How does a protein grip a surface that water already serves well? This site on a DUF6942 family protein from Aliamphritea is rich in arginine, with lysine, asparagine and tyrosine alongside. Covering such groups strips away their water, and a binder has to repay that cost.

The target sequence: MNERLSSLGNPHAEIRLYLPTPPALENGWQGYDDTVRQNGNHWRKILIILSKIVAQTDDWRYHRDNRLLESEAIDFSNQLNSRAALHLVAGKASWERLGLVRADQSPADAGFTALDDSTVLWRRDNLILTPYPDYRQFPNRQIDCLRSALGNDLR

The starting design, an 88-residue minibinder: GRLSLDEIIDRLYRRVELTPEQWMQFYDAVDRMTQAEAAAEAAREAAREPELGPAEREYNALYRRLRDIAESGPAAEARLLELIRELQ

In silico complex, binder last:
Amino acid sequence: MNERLSSLGNPHAEIRLYLPTPPALENGWQGYDDTVRQNGNHWRKILIILSKIVAQTDDWRYHRDNRLLESEAIDFSNQLNSRAALHLVAGKASWERLGLVRADQSPADAGFTALDDSTVLWRRDNLILTPYPDYRQFPNRQIDCLRSALGNDLR
Amino acid sequence: GRLSLDEIIDRLYRRVELTPEQWMQFYDAVDRMTQAEAAAEAAREAAREPELGPAEREYNALYRRLRDIAESGPAAEARLLELIRELQ
């Protein structure tokens, strides 16, 4: 029985997305279609949202199908990877797991500044708190906001 | 308990053989409606409006219809294709 995966993608990635639970992958990472086949709609949405955030052009479908996890990583561990230039910590469970915001604490009280008017994106230095990557929690408007912020070098 | 929308969609994916293009059309519509519902919910909460708006009602109707389709056995494919045409 294999141990739980700690991360997927580029170990030297500048951008790392932190999520609580890895996907099921019978033969390791084999791309978007294989992951969706094994994991269903939940992981389809995660991978599409990640692609929309990090794609270097507006053609996020090209990134999803051809470049996914080549220059970015998804991290399931309990520690921030200091090699990453930018940490996207998605969902309250991951905010708490990484010790960034307590369950009874607001991001503002933890020193984060809102990036958007609806206060779903928060930043402190190179840490960005995001909603969990599901379209009810993280709609395209907020994905576009994050992508724009990344393009502006939000160091 | 109640199935999530993801669980319903996964049941459909396993039972119904659509083309990749048909699945893409389906997913695009569901994702669009999910985002429209989320935006309407946020706006309604900001305005303190108690009544659900059209996007929220359409999303709830989509959920119920997909659940019914997933439970319809051999009729699921024809019903899902009909839904996809309606969502175009």
């Amino acid at each position: 029985m294999n141990e739980r995966l700690s991360s997927l993608g580029n170990p030297h990635a500048e951008i790392r997305l932190y999520l609580p639970t890895p996907p099921a992958l019978e033969n390791g990472w084999q791309g978007y279609d294989d992951t969706v086949r094994q994991n269903g709609n939940h992981w389809r949405k995660i991978l599409i949202i990640l692609s929309k955030i990090v794609a270097q052009t507006d053609d996020w479908r090209y990134h999803r199908d051809n470049r996914l996890l080549e220059s970015e990583a998804i991290d399931f561990s309990n520690q921030l990877n200091s090699r990453a230039a930018l940490h996207l910590v998605a969902g309250k469970a991951s905010w708490e797991r990484l010790g960034l915001v307590r369950a009874d604490q607001s991001p503002a009280d933890a020193g984060f500044t809102a990036l958007d008017d609806s206060t779903v994106l928060w930043r402190r230095d190179n840490l960005i708190l995001t909603p969990y990557p599901d379209y009810r929690q993280f709609p395209n408007r907020q994905i576009d906001c994050l992508r724009s912020a990344l393009g502006n070098d939000l160091r | 308990g109640r199935l999530s929308l993801d669980e319903i969609i996964d049941r459909l994916y396993r039972r119904v053989e659509l083309t990749p293009e048909q699945w893409m059309q389906f997913y695009d519509a569901v994702d669009r409606m999910t985002q429209a519902e989320a935006a309407a919910e946020a706006a309604r909460e900001a305005a303190r409006e108690p009544e659900l708006g059209p996007a929220e009602r359409e999303y709830n109707a989509l959920y119920r219809r997909l659940r019914d389709i997933a439970e319809s056995g051999p009729a699921a494919e024809a019903r899902l294709l009909e839904l996809i045409r309606e969502l175009q």

Every structure and outcome here comes from computation, and none from an experiment. Each mutant is compared with the parent, meaning the best design so far, and every swap is in the binder.

Does D10F reduce the binder's affinity for the target?

Prediction: Yes, it reduces it sharply. In the parent, D10 on helix 1 rests against target G40 and hydrogen-bonds to the backbone of target N41. The mutant cannot be placed reliably on the target. Phenylalanine's ring offers no such hydrogen bond and is probably too bulky this close to the target's main chain.

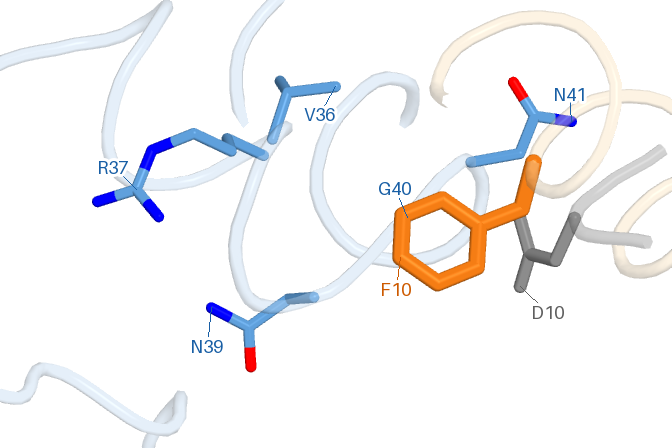
D10F, with the old side chain in gray, the new one in orange, and target residues including G40 and N41 in blue. Here and below, any dashes link polar atoms that lie close in one sampled model; the text goes by what most predictions agree on, which may be fewer bonds.

Is Q35F likely to hurt the interaction?

Prediction: Yes, it likely hurts it badly. Q35, on helix 2, lies against target Y135, P139 and N140, and hydrogen-bonds to both the backbone and the side chain of N140. With phenylalanine, no convincing complex emerges, plausibly because a ring cannot replace the amide's bonds.

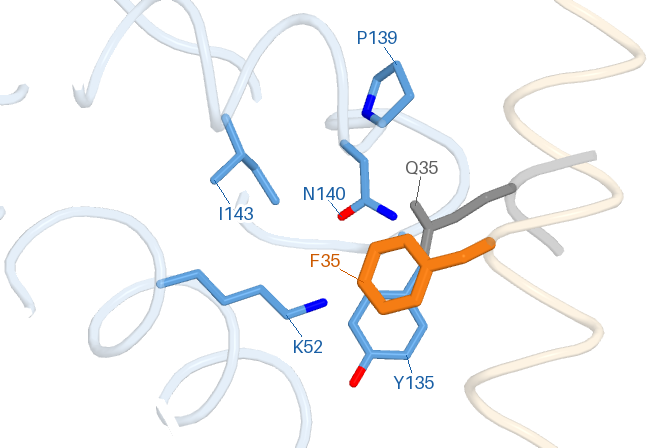
Q35F beside target Y135, P139 and N140.

In which direction does Q35W push binding?

Prediction: Steeply downward. The binder again has no dependable placement. Tryptophan can donate a hydrogen bond, but its large, rigid ring probably cannot meet target N140 as glutamine does.

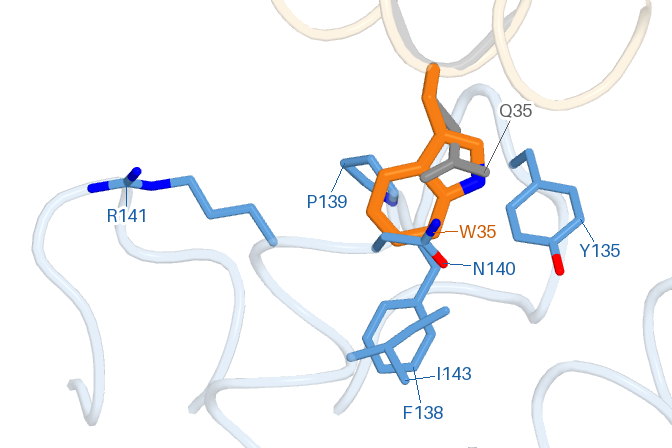
Q35W overlaid on the parent's pose, near target Y135, P139 and N140.

Does D31A reduce affinity?

Prediction: Yes, it reduces it greatly. D31, on helix 2, forms a salt bridge with target R44 and touches target Y135. Alanine leaves the binding mode uncertain. A smaller side chain is unlikely to clash, so the loss of those contacts is the likelier cause.

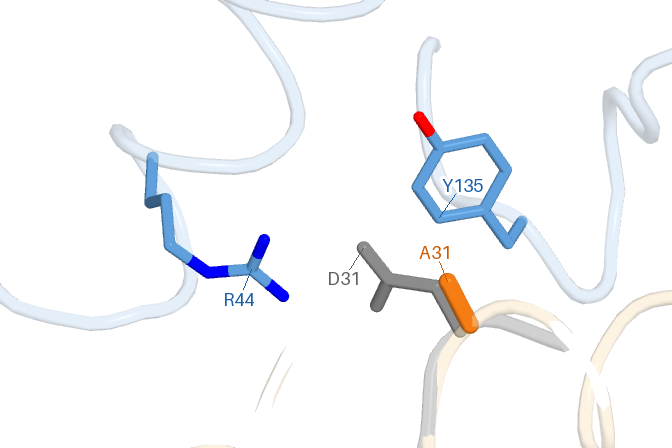
D31A overlaid on the parent's pose, with target R44 and Y135.

Would you expect T34M to hurt the interaction?

Prediction: Yes, it likely hurts it. T34, on helix 2, sits against target Y135 and R136. Methionine keeps Y135 but trades R136 for target K45. Elsewhere, binder D31 gains a hydrogen bond to Y135, while binder Q35 loses its contact with target P139 and its bond to the backbone of target N140. The longer side chain seems to shift its neighbors, at a cost the new contacts do not cover.

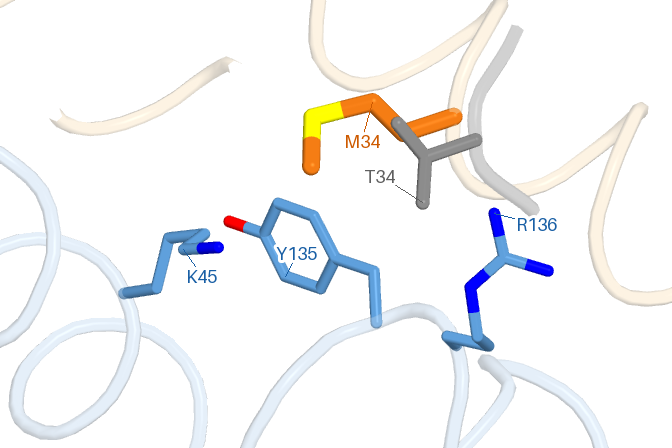
T34M among target K45, Y135 and R136.

Which way does I9Y push binding?

Prediction: Far downward. I9, on helix 1, leans on target N41, and with tyrosine there is no trustworthy bound structure. The space that holds isoleucine may be too tight for a long aromatic side chain.

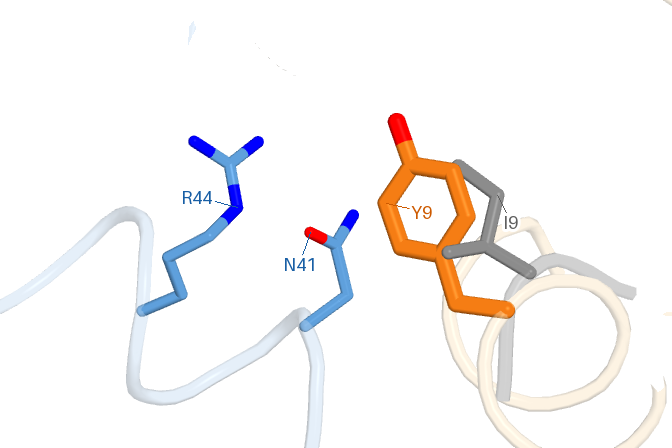
I9Y overlaid on the parent's pose, with target N41 and R44.

Does Q35S reduce the binder's affinity?

Prediction: Yes, it reduces it severely, and how the mutant would dock is unclear. Serine is polar, but probably too short to reach target N140 while covering target Y135 and P139. Together with the aromatic swaps, this suggests that the position needs both glutamine's length and its amide.

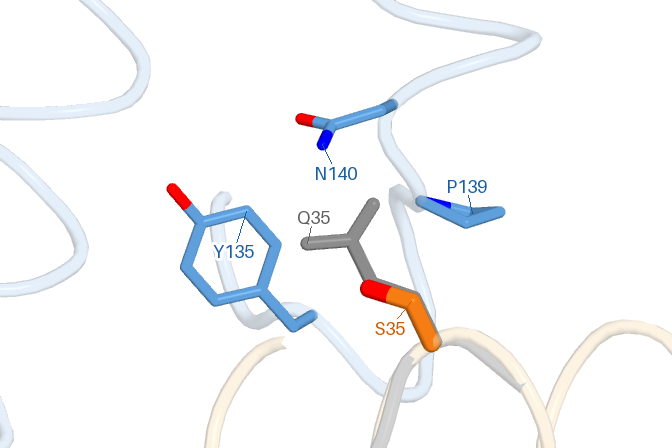
Q35S overlaid on the parent's pose, facing target Y135, P139 and N140.

Is T34W likely to harm the interaction?

Prediction: Yes, it likely harms it a great deal. Threonine's fit against target Y135 and R136 gives way to an unresolved binding mode. Methionine and tryptophan are both larger than threonine, and the bulkier one fares worse, which points to limited room.

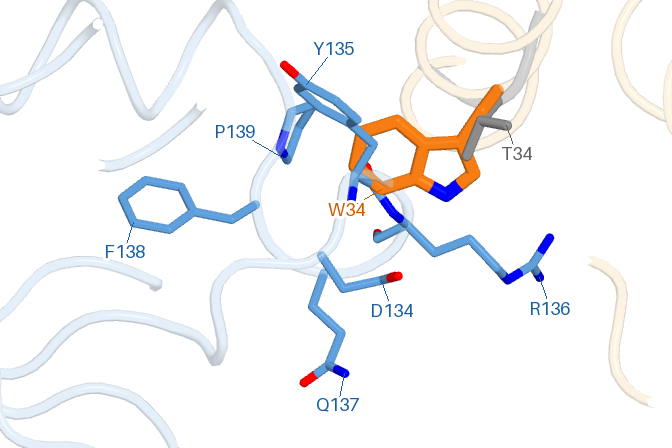
T34W overlaid on the parent's pose, along the target stretch from D134 to P139.

In which direction does D10N move binding?

Prediction: Upward. Like aspartate, asparagine touches target G40 and hydrogen-bonds to the backbone of target N41, so the contacts alone do not explain the gain. One possibility is that a neutral amide sheds water more cheaply than a carboxylate with no salt bridge, while keeping the size and polarity that phenylalanine lacks. This mutant becomes the parent.

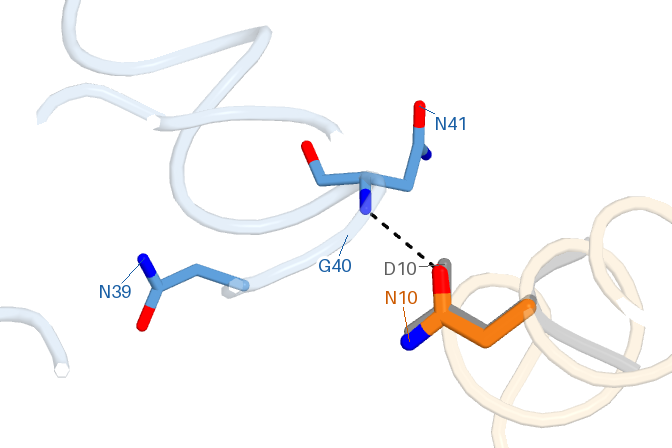
D10N next to target N39, G40 and N41.

Does E41W reduce affinity?

Prediction: Yes, it reduces it. Binder E41, on helix 2, forms a salt bridge with target R136, whereas tryptophan only grazes that arginine. Aromatic rings can stack on arginine, but so light a touch apparently cannot replace the charge pair.

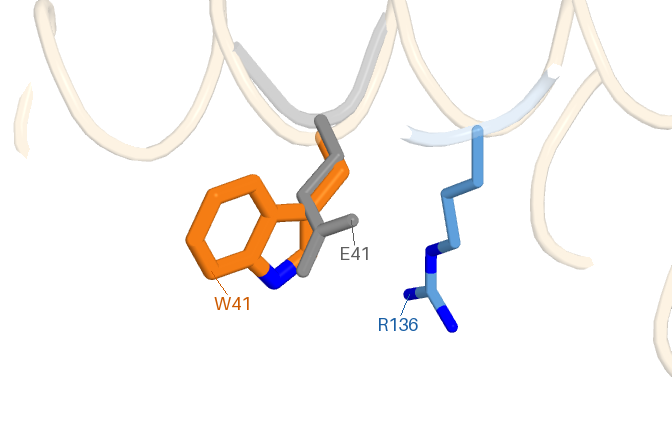
E41W with target R136.

Should we expect E37Q to hurt the interaction?

Prediction: No, it should actually help. E37, on helix 2, also forms a salt bridge with target R136, and glutamine turns that into a hydrogen bond. With binder E41 one turn away and serving the same arginine, a second acid may add more repulsion and dehydration cost than attraction. The parent now carries D10N+E37Q.

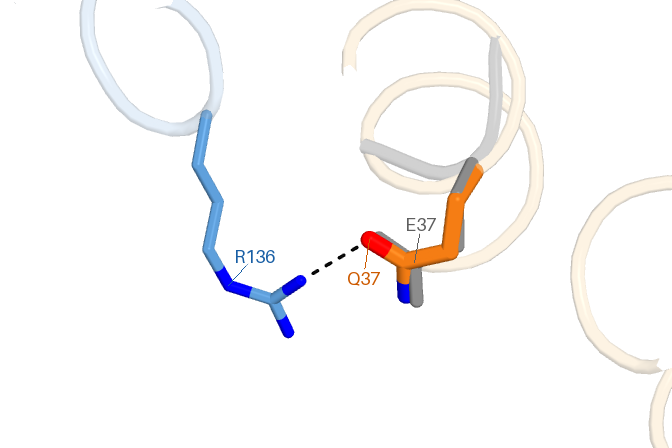
E37Q with target R136.

In which direction does M24E push binding?

Prediction: Upward. M24, on helix 2, has no lasting contact with the target, while glutamate forms salt bridges with target R61 and R64. The gain probably comes from extending the interface across this positive pair. The parent becomes D10N+M24E+E37Q.

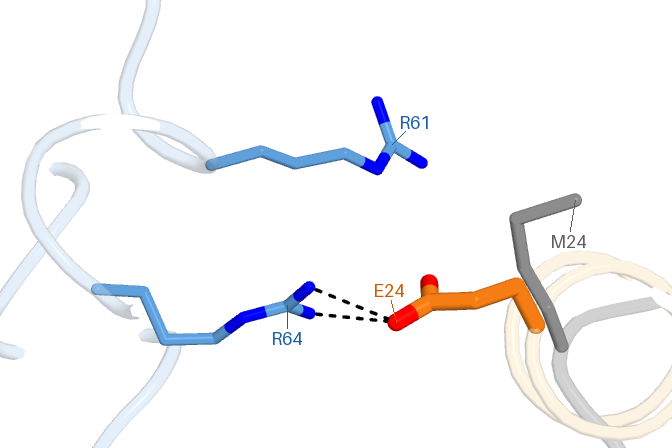
M24E facing target R61 and R64.

Does R2P reduce the binder's affinity?

Prediction: No, it leaves it about as is. Position 2 lies in a loop near the binder's N-terminus, where neither arginine nor proline engages the target consistently. The swap is not kept.

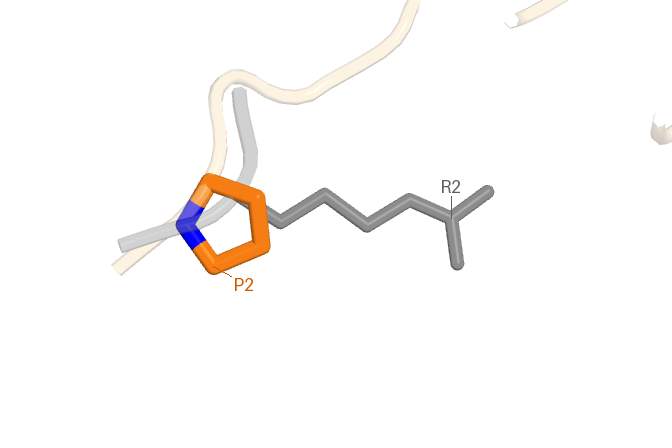
R2P, with no target residue close enough to be drawn.

Is E24D likely to hurt the interaction?

Prediction: No, the interaction probably stays about the same. The shorter aspartate keeps the salt bridge to target R64 and loses the one to target R61. A negative charge within reach of R64 may supply most of the benefit. The parent retains E24.

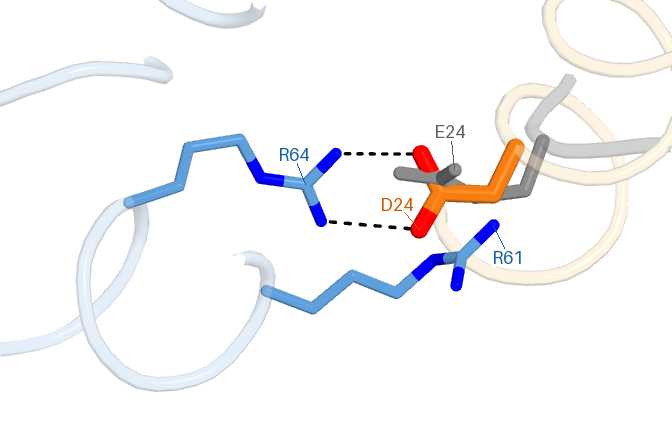
E24D beside target R61 and R64.

Which way does E24L move binding?

Prediction: Strongly downward. Leucine loses both salt bridges and merely brushes target R61. It is close to glutamate in size, so charge is the likely difference: both acids outperform both nonpolar residues seen here.

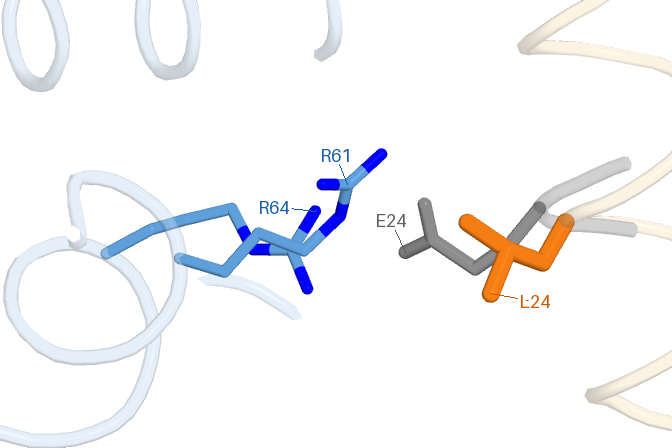
E24L beside target R61 and R64.

The best design overall is D10N+M24E+E37Q, which has a confidently modelled interface and is predicted to bind far better than the start.

Its sequence: GRLSLDEIINRLYRRVELTPEQWEQFYDAVDRMTQAQAAAEAAREAAREPELGPAEREYNALYRRLRDIAESGPAAEARLLELIRELQ

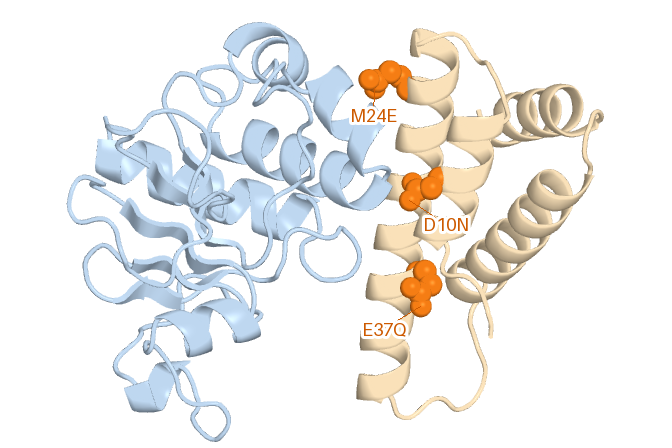
The final complex, with the target in pale blue, the binder in pale orange, and the side chains changed by D10N+M24E+E37Q as orange spheres.

What, then, does this target want from a binder? The predictions favor acids placed directly against its positive residues: binder D31 at target R44, and glutamate or aspartate at binder position 24 near target R64. Binder D6 and D28 also pair with target K45 and R61, respectively, though no swap tests them. Near target R136, the predictions prefer glutamate to tryptophan at binder position 41 and glutamine to glutamate at 37, although neither residue keeps a steady contact in the final model.

Where the target offers backbone, the predictions favor neutral amides: binder N10 at target G40 and N41, and binder Q35 at target N140. For packing, they favor the compact, branched side chains of binder I9 against target N41 and binder T34 against target Y135 and R136. They argue against aromatic bulk at binder positions 9, 10, 34 and 35, against lengthening T34 or shortening Q35, and against nonpolar residues at 24 and 31. Even on so positive a surface, it pays to ask of each acid whether it has a charged partner of its own.